Designing a minibinder for a helical surface on a MarR regulator

The site on this target, a DNA-binding transcriptional regulator of the MarR family, poses a mixed chemical problem. Aromatic and aliphatic side chains lie among acidic and basic ones along a mostly helical stretch, and a binder has to cover the greasy parts while accommodating the charges beside them. Every structure and every effect on binding described here is a computational judgment from a predicted complex, with nothing measured.

The target sequence: MTSTARSLDATELGAYFALIEASSLLRHAVEQQLGEVAGLSYVQFQLLATLGDAPGGSRRMTDLADGVVYSRSGLTYQAQTLERRGLVTRAPAPDDERSVTVSITDEGRAVLADVLPGHVGVVDDLLLAPLTRQDVETLAEILTRARDHMRRTPPRSAARRRRRAAGPGATT

The starting binder, 67 residues long: SLEGMSKEELIKEAEKQIEYLKKNFPNVSEDIIDDIYAMLEILKASDNPDVKEFLRRLIKFVAYLMQ

Folding the sequences together gives this model.
């Protein structure tokens, strides 16, 4: 016996697919710009930007992982790649050697400053240019509401708990 | 052409095109590939009368990424 499944109607499918397609097109263009200007992946750019905003330019790896949708191991790989380029450093945390602190370097800040104008230009050209000011305000409102709801849902670590609670035979 | 295909034929065509994109266009991130597969799975399970039109749109979106 399957659970009752909700079917999306045409308007709901259209909205969901438009969101996914638009985000995919934007991400693809942003990734090309980041690669061409600085040899950065999108995740690497997000790490640098997050560190650049952090007090002292530093964050614990666990805090970085909690703030993004990526696995701890995937995020560790990206931090190591940035370290090999001299854009960040990684060190044992002063209060717990099992914990790693990631810090942006002066070169990392310079690379971030180099890519930001072009990044804004891509966002403006692809997403914002066809939108009125009212469209932008509405978009921000509805997407913020959806995002905040999603953030109240347990993170990726909770997925194991949901599978255990649902049991092997409850898959739909 | 896509216009003459059944839902099942469109699903198989989409799977073929997504696998081709994945194999031949490494500049397209795996996150985008994963999102496209998720969209396909929703359409496979859908009983919406417009499902064939959405499948055709998905196939065209995949083709656009190959440019």
């Amino acid at each position: 016996m399957t659970s009752t499944a909700r079917s999306l109607d045409a308007t709901e499918l259209g909205a969901y697919f438009a969101l996914i397609e638009a985000s995919s097109l934007l991400r693809h263009a942003v990734e090309q710009q980041l690669g061409e200007v600085a040899g950065l992946s999108y995740v690497q750019f997000q790490l640098l930007a997050t560190l650049g905003d952090a007090p002292g330019g530093s964050r614990r790896m666990t805090d970085l992982a909690d703030g993004v949708v990526y696995s701890r191991s995937g995020l560790t790989y990206q931090a190591q790649t940035l370290e090999r380029r001299g854009l960040v450093t990684r060190a044992p945390a002063p209060d717990d050697e099992r914990s790693v602190t990631v810090s942006i370097t002066d070169e990392g800040r310079a690379v971030l400053a180099d890519v930001l104008p072009g990044h804004v230009g891509v966002v403006d050209d692809l997403l914002l240019a066809p939108l009125t000011r009212q469209d932008v305000e509405t978009l921000a409102e509805i997407l913020t509401r959806a995002r905040d709801h999603m953030r109240r849902t347990p993170p990726r670590s909770a997925a194991r708990r949901r599978r255990r609670a649902a049991g092997p035979g409850a898959t739909t | 052409s896509l216009e003459g295909m059944s839902k099942e034929e469109l699903i198989k065509e989409a799977e073929k095109q997504i696998e081709y994109l994945k194999k031949n266009f490494p500049n397209v991130s795996e996150d985008i590939i994963d999102d496209i597969y998720a969209m396909l799975e929703i359409l496979k399970a859908s009983d919406n009368p417009d499902v064939k039109e959405f499948l055709r749109r998905l196939i065209k979106f995949v083709a656009y990424l190959m440019q």

The binder initially meets the site with its second and third helices and the loop between them. Its N48 and F54 lie against target L13; M39, L43 and F54 surround target F17; and I32, F61 and Y64 cover the stretch from target E21 to H28. Binder D31 forms a salt bridge with target R27. Substitutions always refer to the binder, and each variant is compared with its parent, the best design up to that point.

1. The predicted binding outcome for K22E/N48I, relative to the parent, is a gain. Position 22, in helix 1, has no stable contact with the target either way. In the loop, N48 rests only on target L13, whereas I48 also reaches D9 and A10. A branched hydrocarbon plausibly suits this largely nonpolar patch better than an amide, although the charge reversal at 22 could contribute. Both substitutions carry forward.

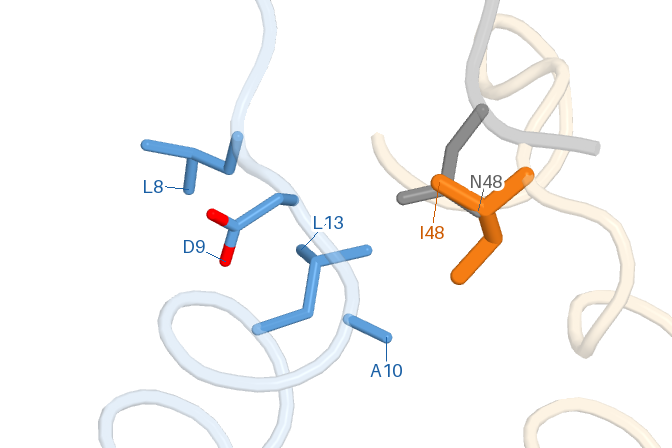
N48I beside target L8, D9, A10 and L13, with the old side chain in gray, the new one in orange and target residues in blue. Only one of the repeated predictions is pictured each time, with dashes for its possible hydrogen bonds; the text follows the consensus of the predictions, so the two can differ.

2. I32S yields a looser predicted binder. The helix 2 isoleucine sits against target S24, which serine only grazes. Binder F61 picks up contact with S24, but the salt bridge from binder D31 to target R27 disappears. Position 32 seems to need nonpolar bulk, even opposite a polar residue, and I32 stays.

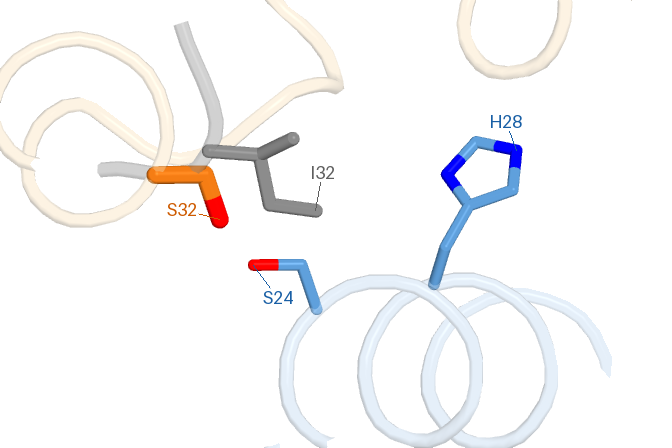
I32S with target S24 and H28.

3. Once N27D/I42V/Y64W is introduced, the modelled interaction weakens sharply. Loop residue 27 still skims target H28 and Q32, and W64, in helix 3, lies on target L25 as tyrosine does. The visible difference is in helix 2, where I42 touches target Y16 and F17 but the shorter valine reaches only F17. That makes I42V the leading suspect, without isolating it, and the parent is kept.

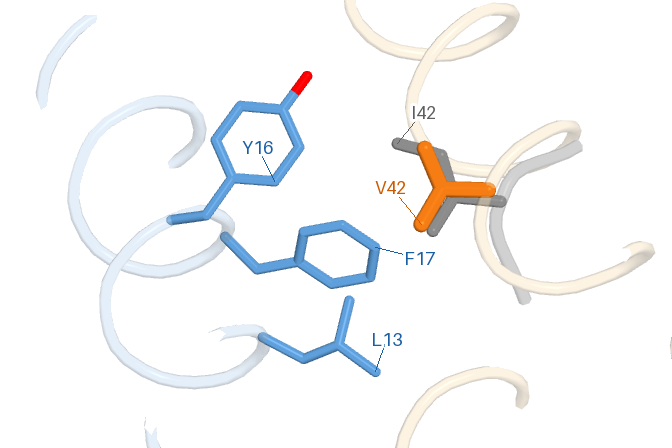
I42V with target L13, Y16 and F17.

4. The F54V/L65V variant loses a great deal of predicted affinity and is set aside. In the parent's third helix, F54 spreads over target L13, G14 and F17, and L65 leans on target H28. The variant cannot be placed reliably, so its contacts are unknown. Glycine leaves room on a helix surface that a ring can fill, and valine probably falls short, but either substitution could be responsible.

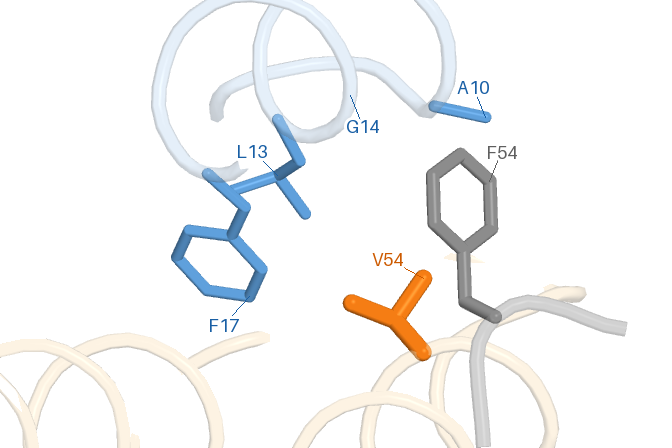
F54V with target A10, L13, G14 and F17.

5. Predicted binding by F61W/Y64D resembles that of the parent. In helix 3, F61 contacts target E21 and L25; tryptophan adds F17, I20 and S24, with a hydrogen bond to S24. D64, however, gives up target L25 and puts a negative charge near E21. The surroundings rearrange too: binder R57 meets target F17 and pairs with E21, while binder I42 and L43 leave F17. Gains and losses may cancel, and neither substitution is adopted.

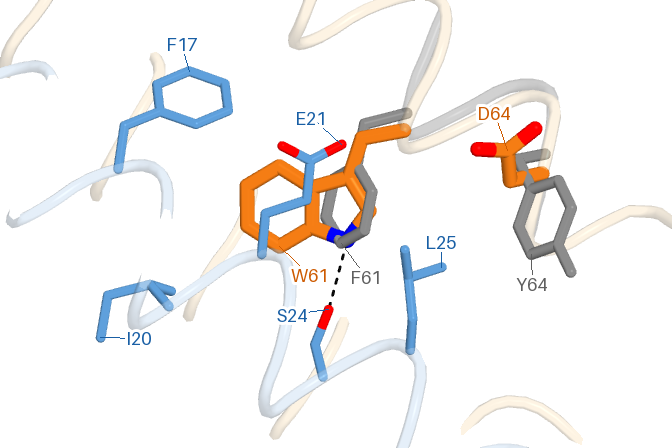
F61W/Y64D with target F17, I20, E21, S24 and L25.

6. With L65F, binding rises in the model. Leucine and phenylalanine both rest on target H28, so the contacts alone do not explain the improvement. A reasonable inference is that a flat aromatic ring fits against the histidine more fully. The benefit belongs to this single substitution, and F65 joins the parent.

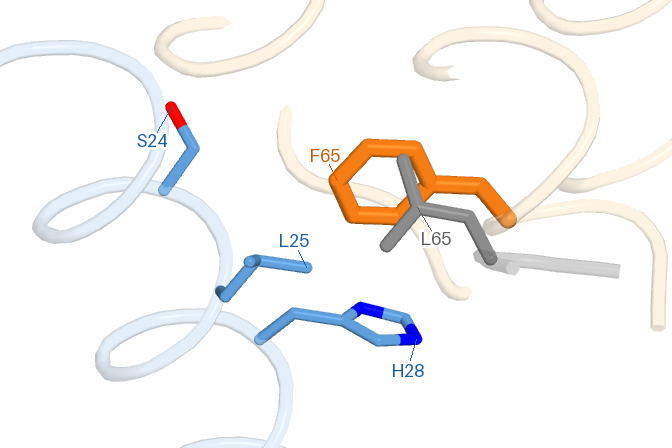
L65F with target S24, L25 and H28.

7. For N27S/D50M/F65T, the computed outcome is a large loss. S27 abandons light contacts with target H28, E31 and Q32, and M50, in helix 3, no longer brushes target A10. T65 loses the packing against target H28. The binder also shifts, separating its M39 from target E21 and its I42 from target F17. Removing the ring at 65 is a likely contributor, though its share is uncertain. The parent stands.

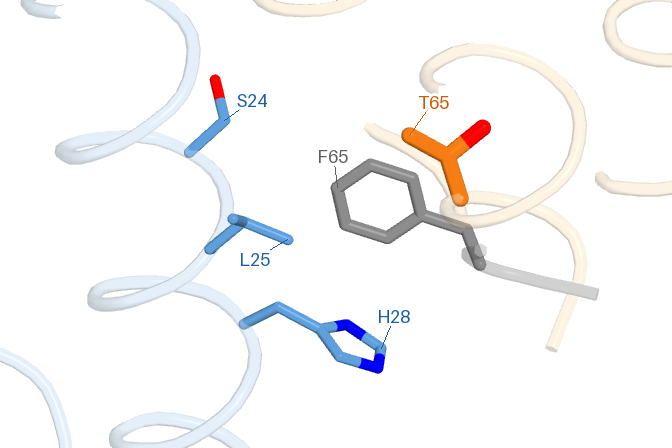
F65T with target S24, L25 and H28.

8. N27D/D31E gives a binder predicted to match the parent. Residue 27 remains at the fringe, near target H28 and Q32. In helix 2, glutamate makes the same salt bridge to target R27 as aspartate, so either length of acid appears workable. Neither substitution is kept.

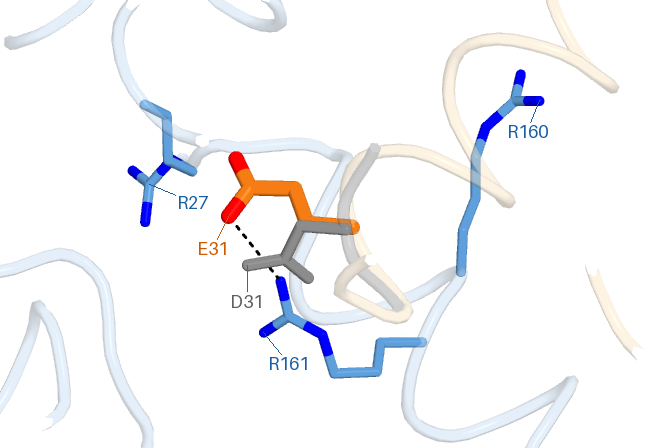
D31E with target R27, R160 and R161.

9. After D35R/E41K/Y64F, the modelled interaction persists essentially unaltered. In helix 2, R35 keeps the aspartate's contact with target I20 and adds hydrogen bonds to S23 and S24, but it brings positive charge close to target R27, which may offset them. Position 41 has no lasting target contact before or after, and F64 covers target L25 without the tyrosine hydroxyl. The parent is unchanged.

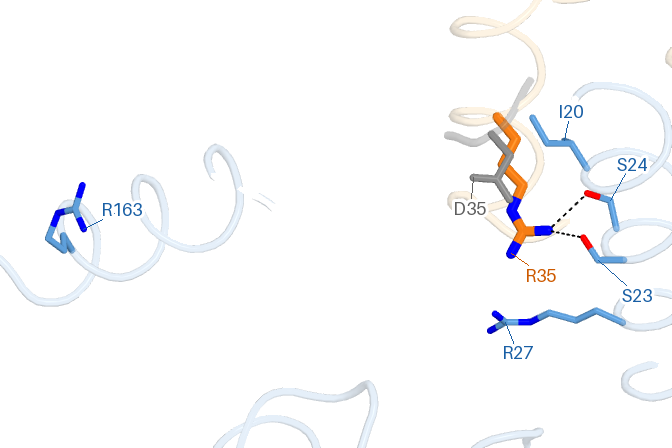
D35R with target I20, S23, S24, R27 and R163.

10. The Y37F/F54M/F65E variant suffers a steep fall in predicted affinity, and no dependable complex emerges. In the parent, Y37 of helix 2 touches P168 in the target's tail, F54 covers target A10, L13, G14 and F17, and F65 meets target H28. Exchanging the latter rings for a flexible chain and an acid probably undermines both ends of the site, though the effects cannot be separated. All three substitutions are dropped.

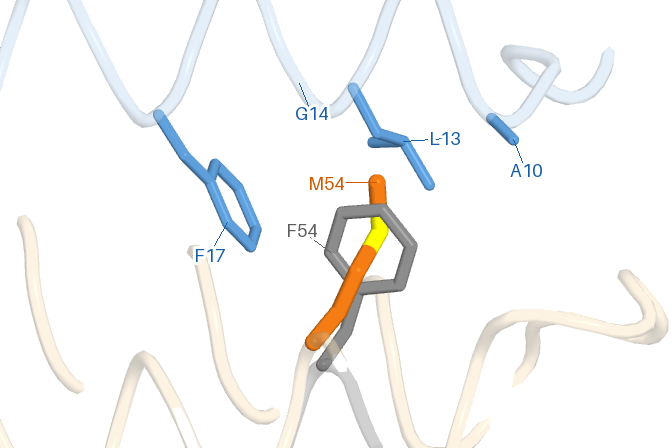
F54M with target A10, L13, G14 and F17.

11. Predicted binding by I48K trails far behind that of the parent. The loop isoleucine nestles against target A10, while the lysine variant has no trustworthy placement. Target D9 might look like a partner for a positive charge, but the result suggests that compact nonpolar packing matters more here. I48 is retained.

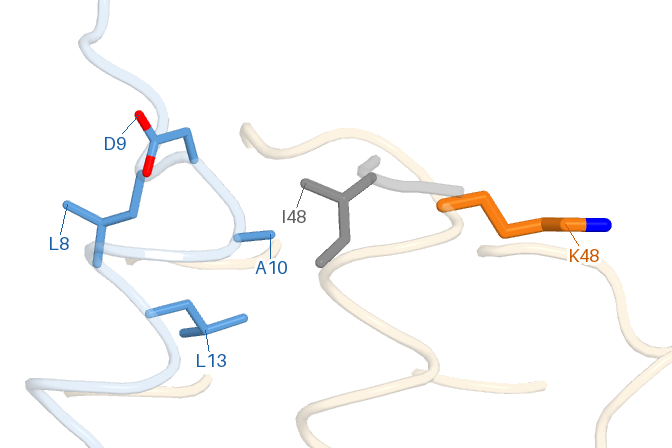
I48K with target L8, D9, A10 and L13.

12. Under D31E/L43V/D50E, modelled binding rises. Binder E31 keeps the salt bridge and now also packs along target R27, despite approaching the target's own E31. V43, in helix 2, preserves contact with target F17, and E50 settles onto target A10, which aspartate only brushes. Binder R57 gains F17 as I42 loses it, and F61 gains target S24. The longer acids may offer more packing surface, but D31E brings no gain in variant 8, and no substitution can take sole credit. All three carry forward.

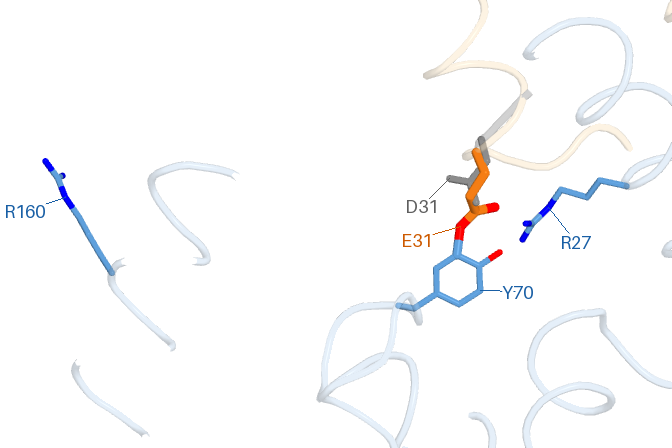
D31E with target R27, Y70 and R160.

13. The computed outcome for F54L/R57K/F61N is a heavy loss. Of the target patch under F54, leucine holds only L13. K57 loses both the arginine's packing on target F17 and its salt bridge to E21, and N61 keeps E21 but releases S24 and L25. New contacts from binder I42 to F17 and F65 to L25 do not make up the difference. Helix 3 seems to depend on its large side chains, at least collectively, so the parent stays.

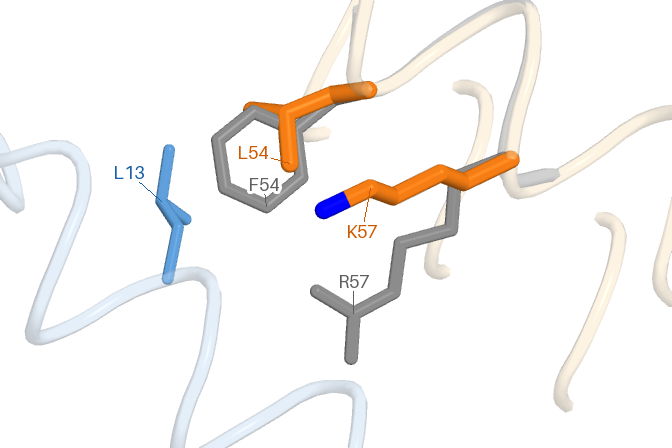
F54L/R57K near target L13, with the old binder laid onto the new pose.

14. K12A/N27D/Y64W yields a binder computed to be about equivalent to the parent. Position 12, in helix 1, has no consistent target contact, D27 skims target H28, E31 and Q32, and W64 remains on target L25. Nothing is carried forward, but tolerance of N27D and Y64W here strengthens the suspicion against I42V in variant 3.

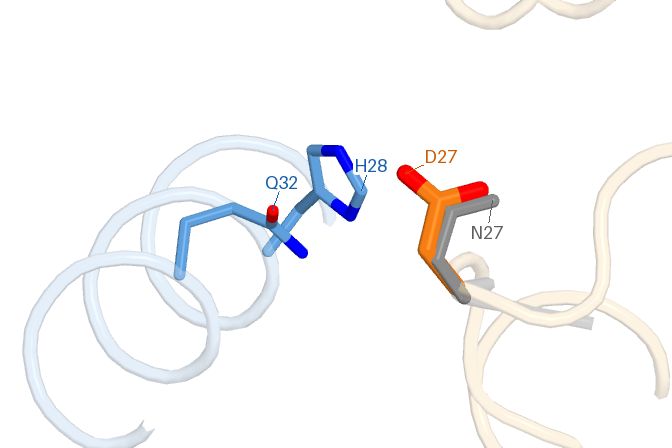
N27D with target H28 and Q32.

15. Once Y64R is introduced, the predicted interaction stays much the same. Tyrosine lies on target L25, while arginine only just reaches it. This contact apparently contributes little, unlike that of the neighboring ring at 65. The parent keeps Y64.

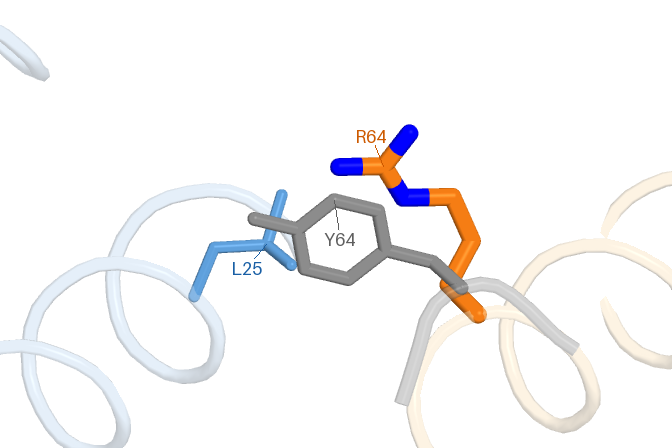
Y64R with target L25.

16. The I32V/E50D/F65Y variant loses predicted affinity. V32 holds target S24 but lets go of R27 and H28, and D50 retreats to a glancing contact with target A10. Y65 stays on target H28 and trades packing on S24 for hydrogen bonds to the backbone of S24 and L25, while binder I42 gains target L8. The shortened side chains may cost more than these additions return, or the hydroxyl may itself be unwelcome. None is adopted.

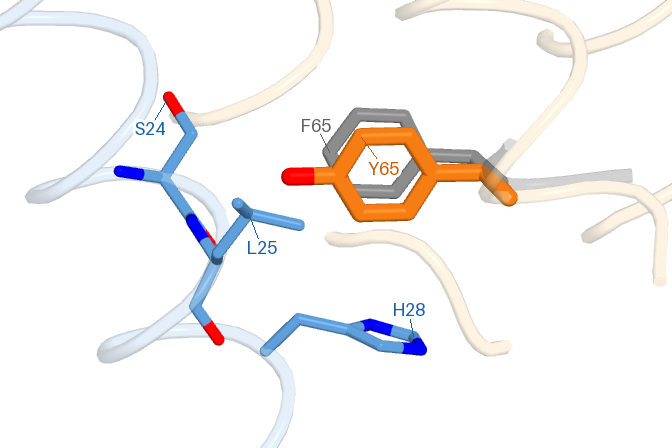
F65Y with target S24, L25 and H28.

17. Modelled binding by V28L/F61R falls far short of the parent's, and the variant finds no convincing position on the target. In the parent, loop residue V28 only grazes target H28, whereas F61 spans target E21, S24 and L25. Losing that ring is the likelier cause, even with an acid nearby for arginine, but V28L is not cleared. The parent is retained.

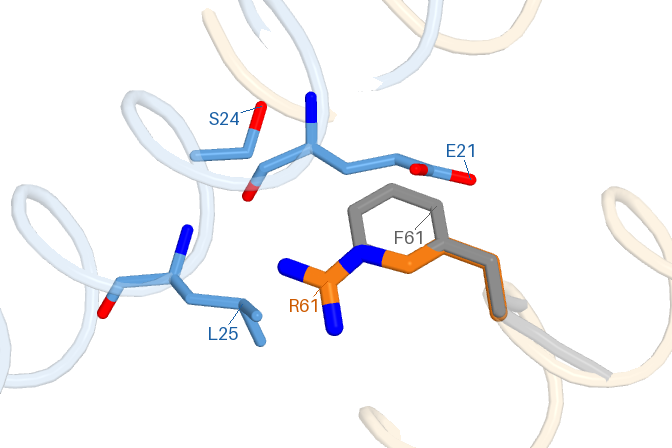
F61R with target E21, S24 and L25, the variant laid onto the earlier design's pose.

18. With N27S/D35S/Y64R, binding holds steady in the model. S27 skims target H28 and E31, S35 reduces the packing on target I20 to light contact with I20 and S24, and R64 loosens from target L25. All three positions appear permissive, and the parent is unchanged.

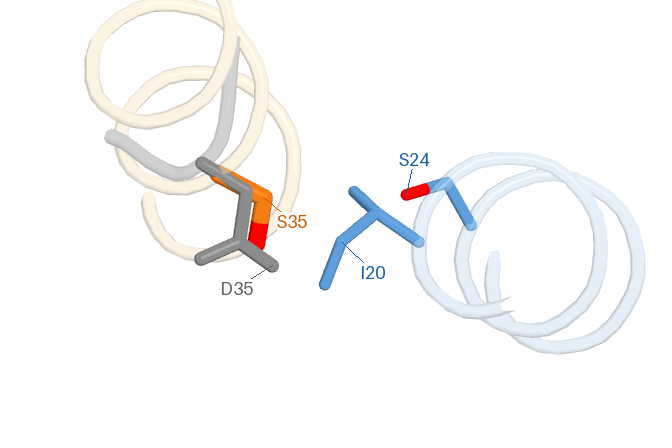
D35S with target I20 and S24.

19. The predicted outcome for E31Q is a wash. Glutamine still packs on target R27, losing both the salt bridge and the like-charge encounter with target E31. These electrostatic effects may cancel, or both may be minor. The binder keeps its glutamate.

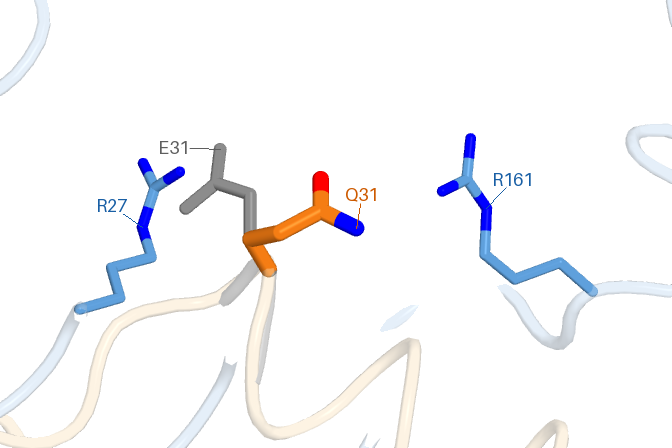
E31Q with target R27 and R161, the old binder laid onto the new pose.

The best design overall is variant 12, which carries K22E/D31E/L43V/N48I/D50E/L65F relative to the start. It is predicted to bind far better than the starting design, and its interface is modelled with confidence.

Its sequence: SLEGMSKEELIKEAEKQIEYLEKNFPNVSEEIIDDIYAMLEIVKASDIPEVKEFLRRLIKFVAYFMQ

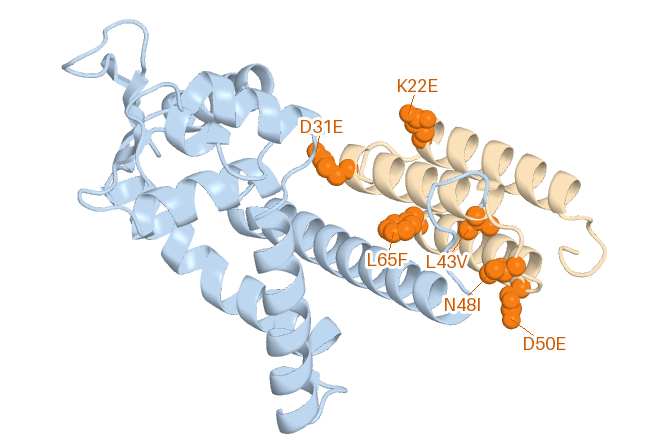
The whole final complex, with the target in pale blue, the binder in pale orange and side chains that differ from the start as orange spheres.

For this target, the predictions favor nonpolar packing along the length of the site. Single substitutions give the clearest support: isoleucine over lysine at binder position 48, by target D9 and A10; isoleucine over serine at 32, against target S24, R27 and H28; and phenylalanine over leucine at 65, on target H28. Combined substitutions point, less directly, to phenylalanine at 54 over target A10, L13, G14 and F17, an aromatic ring at 61 across target E21, S24 and L25, and isoleucine at 42 against target Y16. The best design also uses R57 to link target F17 and E21, and E50 to reach target A10. Its M39 and V43 help enclose F17, though M39 is never varied.

The predictions leave more freedom at binder positions 27, 35 and 64, and position 31 accepts an acid or glutamine beside target R27. They disfavor shrinking the main packing residues or replacing them with small polar or charged ones, and variants that add hydrogen bonds show no net advantage.